Q: The target is a bacteriocin immunity protein from Lactobacillus, with this sequence: MHELKAQLVKVKQKVADDSAAVALINHALSNLEQGVNLDKVIFDLKRDLNNYALSHNFKLPQPLTELQLKLDENPNKWRDAGLTGSMSSTKKSISNLTT

The starting design is a 94-residue minibinder: SNLGPGSKVTVAVQSVLLEDGKPVLNIFVVVNGVARSKVIPVKASELPDPEYYVRIDANGKTLDEVLDLVRDNIKKLPEKVRKRVVDVVRKLLN

In silico complex, binder last:
């Protein structure tokens, strides 16, 4: 959880002059601060990144692309800080979203 | 999956150079206004152009027809990369 927050702060600094990018990062940071389920925060963030790309001619700037890659490569890193990953219902929920 | 007559489908593939200089492909699929994406790493030698970009409008197409259109539009990529892109698009359409 705190590692995702640190990553989001870093990305926010890199896109500080892009108000649409800042807004989607602030939304994810706000959800983390409110204690929203981590899998939902990640799902909503990925959706918001996709919507950003859609509204910007499928052009995702390098800092946001790097964030998206890290979210895809490390879903268990964020979840497994206190849990065994093979039994997580949140993994099952993520799989269901592919349909 | 909501593909077929009446569906609005767009597929886009864009290269992005990460901060460390390594390229990735960002693969977007939009079905009826709902966008999904996946980023896959690639080698610089696998890109024909550091600013590689294609957009494919596949409205009204079935899954197999969309995949065929993607195959037809990404032939500049090496076969190994093309197979990875098509597999990602298939998964994003499901």

Where do they meet?

A: All structures and outcomes here are computed, not measured. The binder lays its strands across the target's helices and a loop spanning N57 to L60. Binder T10, A12, F28, V30 and R55 gather around F58 in that loop. Binder A35 and S37 meet target N50, while binder V16, L18 and V39 lie along the target helix from Q62 to L69.

Q: What does N94→Q do to the binder?

A: It ranks about level with the start and is not kept. Neither amide makes lasting contact with the target from the binder's C-terminus.

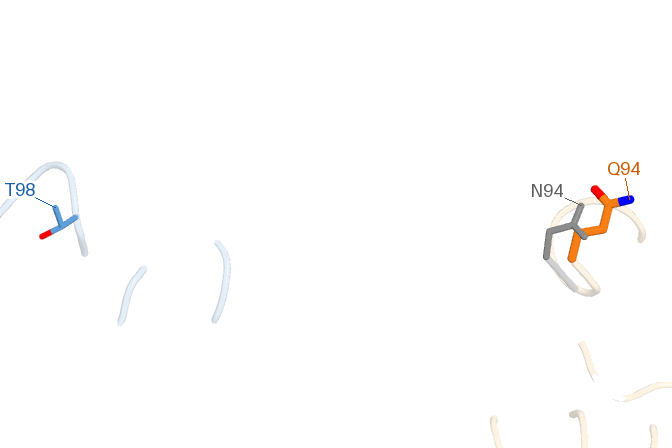
Binder N94→Q near target T98, with the old side chain gray, the new one orange and the target blue. Only one of the repeated predictions is pictured each time, with dashes for its possible hydrogen bonds; the text follows the consensus of the predictions, so the two can differ.

Q: And T10→Y?

A: The ranking hardly moves, so T10 stays. Both side chains rest against target F58 from the first strand, and the aromatic ring brings no evident advantage.

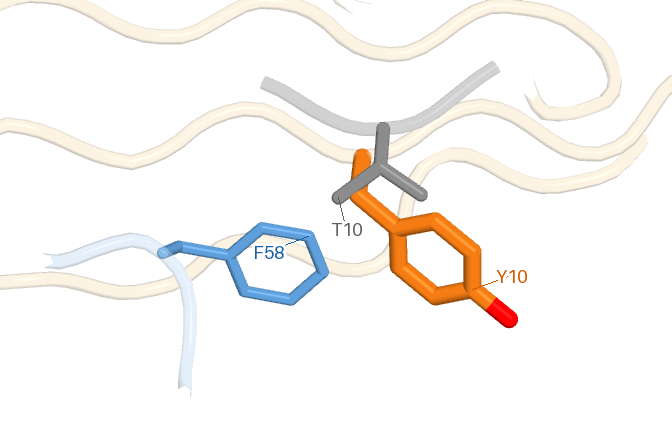
Binder T10→Y with target F58.

Q: What about V30→S with P78→S?

A: The pair is predicted to stabilize the complex and gives the best design so far. On the second strand, binder V30 touches target L54 and F58, whereas the smaller, polar serine touches only F58. Binder loop position 78 has no steady contact either way. These contacts don't explain the gain, and neither edit can be credited alone.

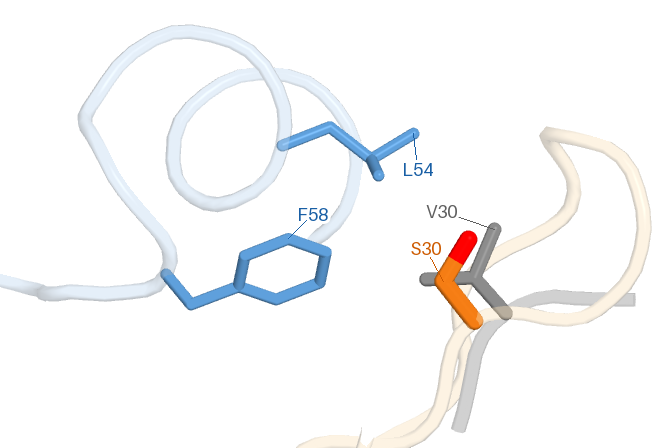
Binder V30→S with target L54 and F58.

Q: How do F28→Y and A35→S fare together?

A: They score far below the best design so far and are dropped. Binder F28, on the second strand, nestles against target A53, F58, K59 and L60; tyrosine keeps only A53 and F58. On the third strand, binder S35 still touches target N50 but loses alanine's backbone hydrogen bond to it and the contact with L54. Hydroxyls may be costly to bury against this largely nonpolar patch, though either edit could be responsible.

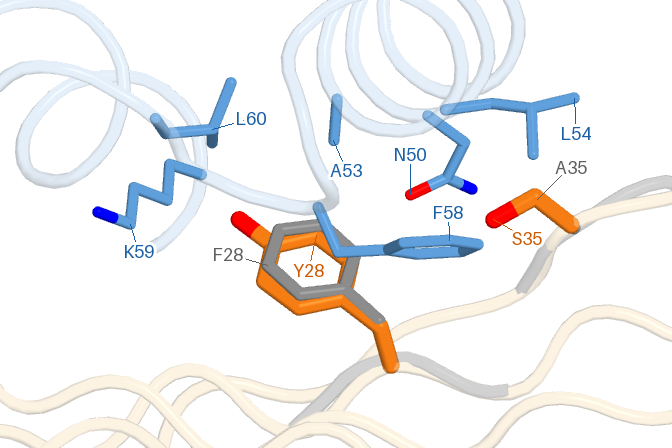
Binder F28→Y and A35→S with target N50, A53, L54, F58, K59 and L60, the old binder overlaid on the new pose.

Q: What happens with A12→G?

A: It ranks worse, so alanine stays. Its methyl group sits against target F58 from the first strand, and glycine hardly reaches that ring. Binder Y53 gains a hydrogen bond to target N57, but the lost packing and glycine's poor fit in strands probably outweigh it.

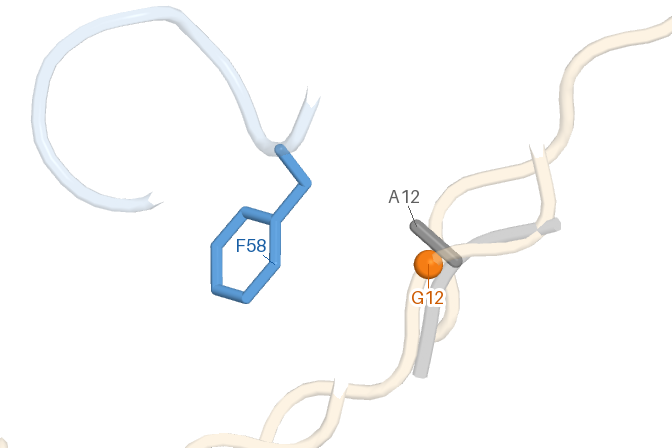
Binder A12→G with target F58.

Q: And R36→Y?

A: This variant scores about level and is set aside. Arginine and tyrosine both merely graze target N50 from the third strand, so the charge appears to matter little.

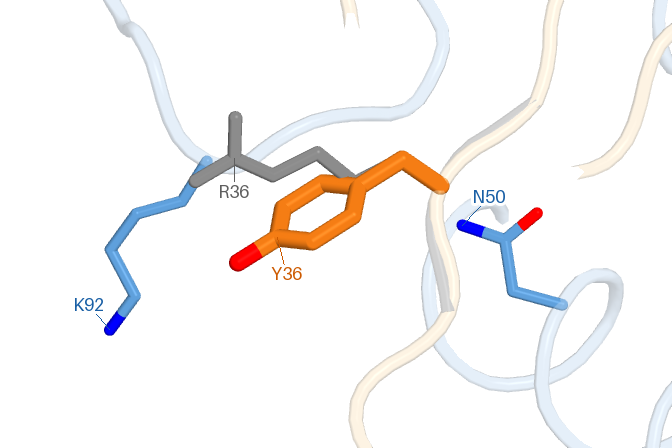
Binder R36→Y with target N50 and K92, the old binder overlaid on the new pose.

Q: What comes of E19→K with G33→N?

A: Predicted stability is about unchanged, and neither is kept. Binder E19, in a loop, forms a salt bridge with target K14 and a backbone hydrogen bond to E66, while lying near E66's negative charge. Lysine loses both bonds and sits near the positive K14 instead. Glutamate's attraction and repulsion may roughly cancel, leaving little to lose. Binder loop position 33 only brushes target L54 in either form.

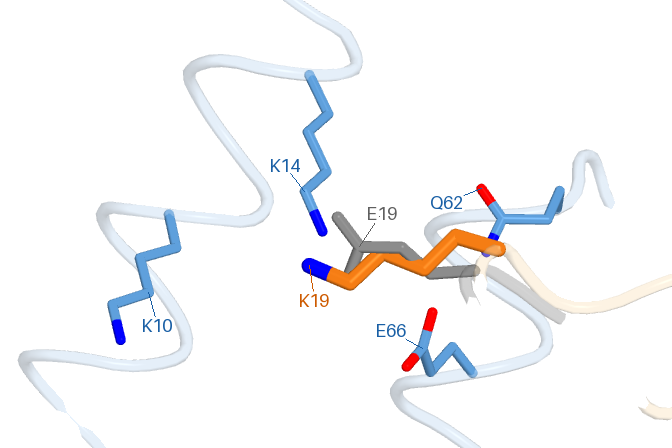
Binder E19→K with target K10, K14, Q62 and E66.

Q: And L17→Y with E19→D?

A: They rank about the same as the best design so far, which stands. Binder D19 preserves glutamate's interactions, including the unfavorable closeness to target E66, and adds a hydrogen bond to target Q62 without evident benefit. Binder position 17, on the first strand, only skims Q62 before and after.

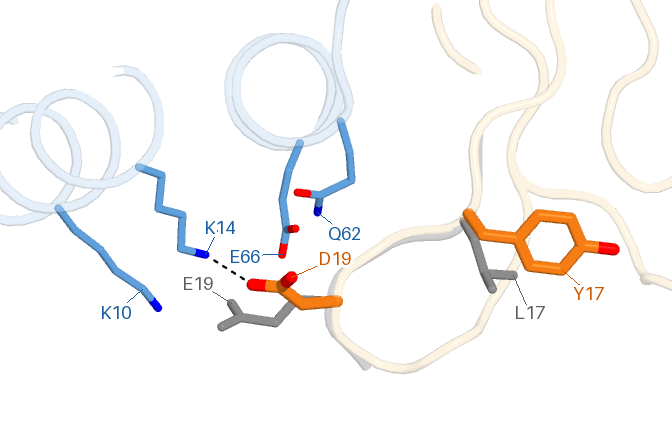
Binder E19→D and L17→Y with target K10, K14, Q62 and E66.

Q: How about E19→A with Y53→L?

A: This pair is predicted to destabilize the complex and is discarded. Binder A19 gives up the bonds to target K14 and E66. On the fourth strand, binder L53 still lies against target K59 but lacks tyrosine's hydrogen bond to the backbone of target N57. Since the variant with E19→K tolerates losing glutamate's bonds, Y53→L is the likelier cause, though it is not isolated.

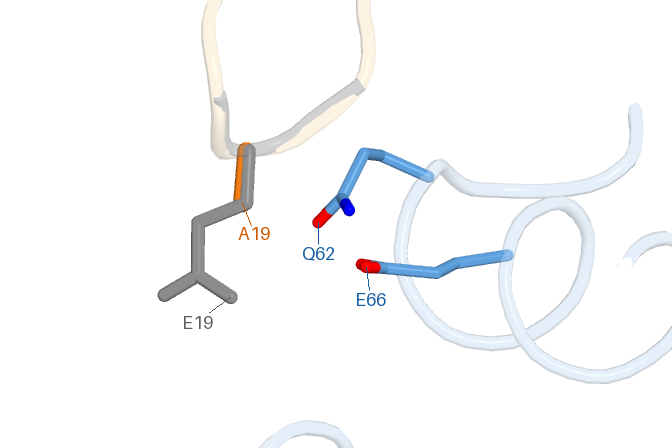
Binder E19→A with target Q62 and E66, the old binder overlaid on the new pose.

Q: What do A35→V and L47→I do?

A: They score above the best design so far, and both carry forward. Binder V35 keeps alanine's backbone hydrogen bond to target N50 and its packing against N50 and L54. Valine suits strands and offers more nonpolar surface, which may explain the gain. Binder loop position 47 makes no lasting target contact, but its edit could still contribute.

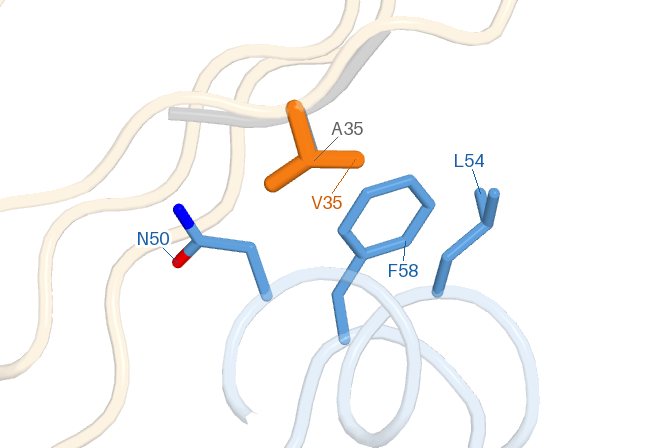
Binder A35→V with target N50, L54 and F58.

Q: And V39→Y?

A: It ranks far worse, so valine stays. Binder V39, on the third strand, sits against target Q68 and L69, while tyrosine holds only L69. Binder L18 also reaches target L69, binder N26 switches its hydrogen bond from target T65 to Q68, and binder F28 loses target K59. The ring is plausibly too bulky to seat against this helix.

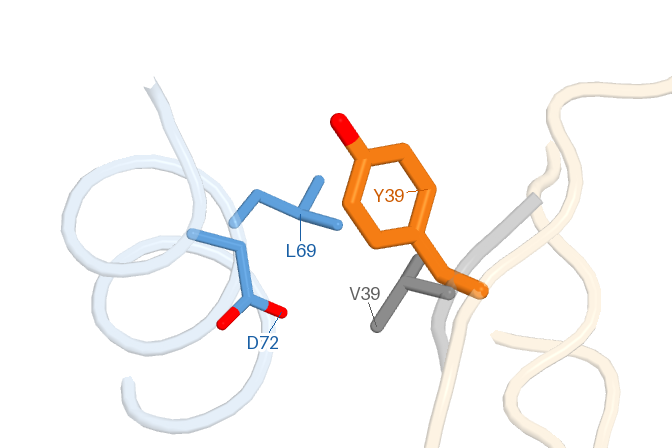
Binder V39→Y with target L69 and D72, the old binder overlaid on the new pose.

Q: What about F28→A with K38→Q?

A: The pair is predicted to destabilize the complex greatly and is dropped. Where binder F28 spans target A53, F58, K59 and L60, alanine scarcely reaches F58. Binder N26 also loses its hydrogen bond to target T65. New contacts, from binder V39 to target T65 and binder Y53 and R55 to target N57, do not compensate. Binder position 38 only grazes target D72 either way, so the missing ring is the probable cause.

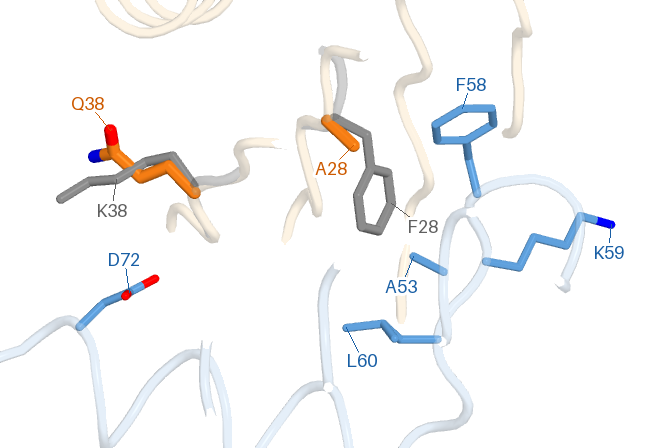
Binder F28→A and K38→Q with target A53, F58, K59, L60 and D72.

Q: How does L17→D fare?

A: It scores about level and is not adopted. Aspartate, like leucine, makes only glancing contact with target Q62, so the new charge seems to lie outside the packed interface.

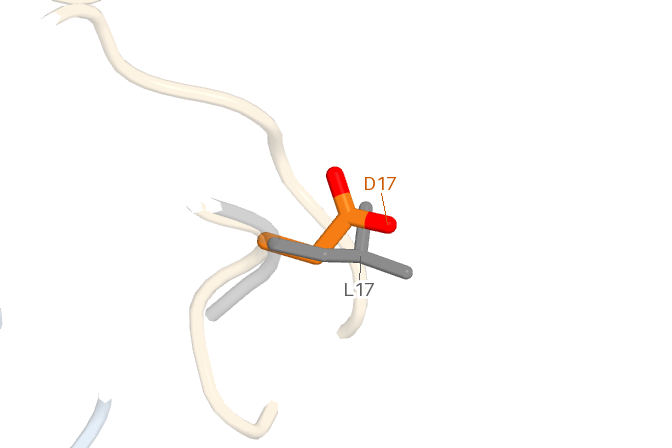
Binder L17→D, with no target residue close enough to draw.

Q: And L17→H?

A: Again the ranking holds steady, and L17 remains. Histidine also just brushes target Q62, which fits this position's tolerance of very different side chains.

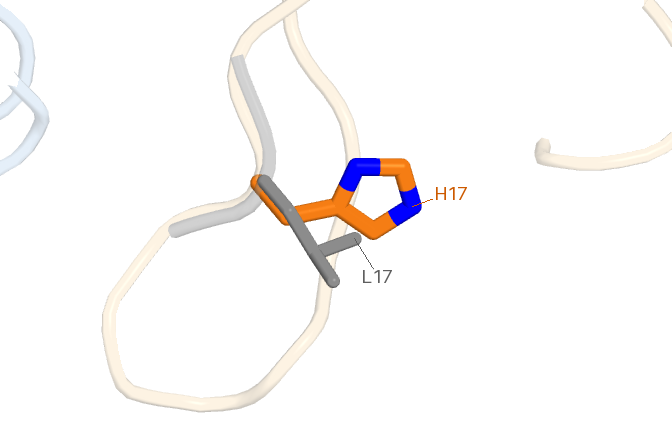
Binder L17→H, with no target residue near enough to show.

Q: What does V39→I do?

A: It ranks better and becomes the best design so far. Isoleucine keeps valine's contacts with target Q68 and L69, and its extra carbon probably fills the space more snugly while preserving the branched shape. Binder N26 moves its hydrogen bond from target T65 to Q68, and binder F28 loses target K59. Both shifts also accompany V39→Y, so side-chain fit more likely explains the opposite outcomes.

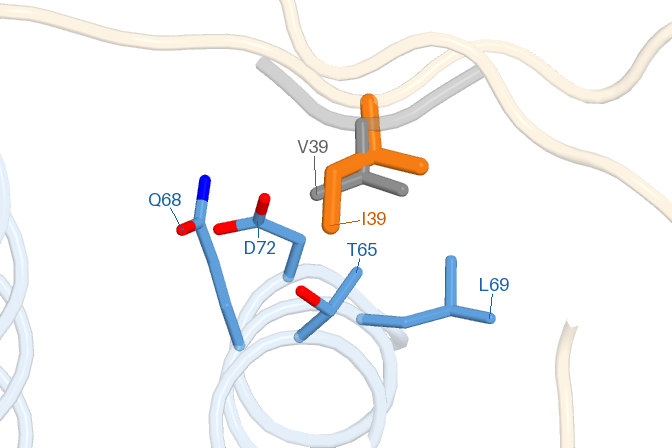
Binder V39→I with target T65, Q68, L69 and D72.

Q: What about A12→W with S37→L?

A: This variant scores far below the best design so far and is not kept. Binder S37, on the third strand, hydrogen-bonds to target N50 and Q68; leucine only leans on Q68. Binder W12 still touches target F58 but is much bulkier than alanine. Binder F28 loses target L60, binder N26 returns from target Q68 to T65, and binder L18 gains target L69. Lost hydrogen bonds, crowding or both could explain the drop.

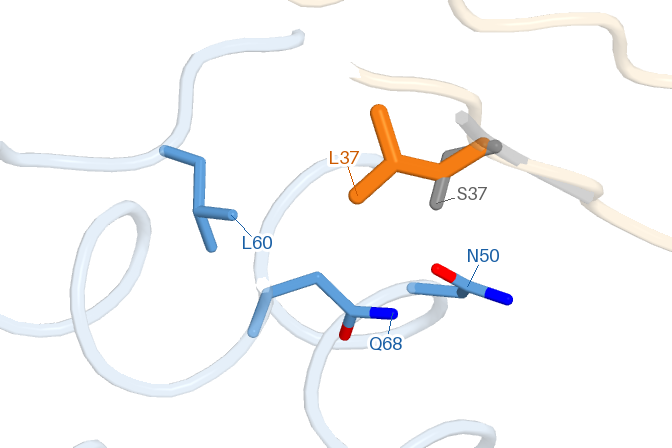
Binder S37→L with target N50, L60 and Q68.

Q: And V16→N with V35→F?

A: Together they rank far worse, and both valines stay. On the first strand, binder N16 retains contact with target T65 and adds a hydrogen bond to it, but loses Q62. Binder F35 spreads beyond target N50 and L54 to A53 and F58, yet loses the backbone hydrogen bond to N50. Binder L18 picks up target L69. The ring may push its strand out of position, though the edits' effects cannot be separated.

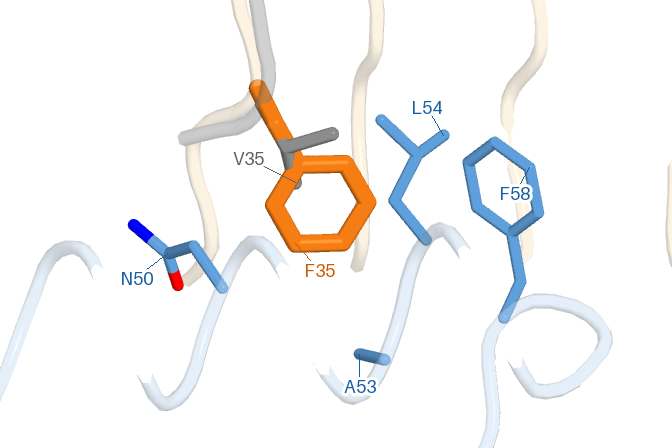
Binder V35→F with target N50, A53, L54 and F58.

Q: Which design is best overall?

A: The one carrying V30→S, P78→S, A35→V, L47→I and V39→I. It ranks far better than the start, and its interface is predicted with confidence.

Its sequence is: SNLGPGSKVTVAVQSVLLEDGKPVLNIFVSVNGVVRSKIIPVKASEIPDPEYYVRIDANGKTLDEVLDLVRDNIKKLSEKVRKRVVDVVRKLLN

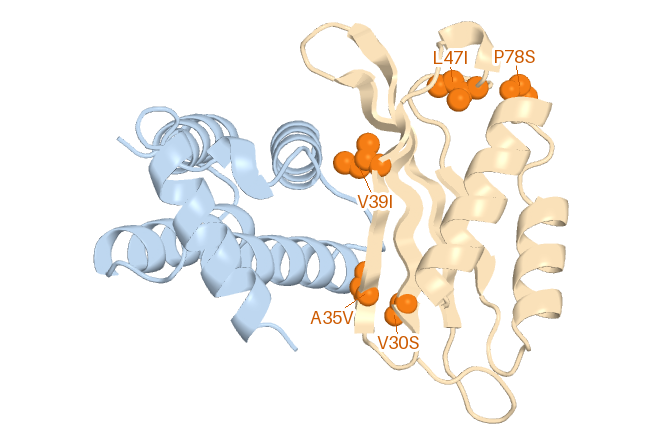
The whole final complex, with the target pale blue, the binder pale orange and side chains that differ from the start as orange spheres.

Q: What does this target want from a binder?

A: The predictions favor closely fitted nonpolar packing. Around target F58, that means phenylalanine at binder position 28, also reaching target A53 and L60, with alanine rather than glycine at binder 12 and room for serine at 30. Against target Q68 and L69, they favor isoleucine at binder 39 over valine, and strongly over tyrosine.

Paired edits suggest, less directly, keeping valine at binder 16 and 35 and preserving the hydrogen bonds around the packing: binder V35's backbone to target N50, binder S37 to target N50 and Q68, and binder Y53 to the backbone of target N57. They also caution against alanine or tyrosine at binder 28, large rings at 12 or 35, and leucine at 37. The edits tried at binder 10, 17, 36 and 94 make little predicted difference, and the salt bridge from binder E19 appears dispensable.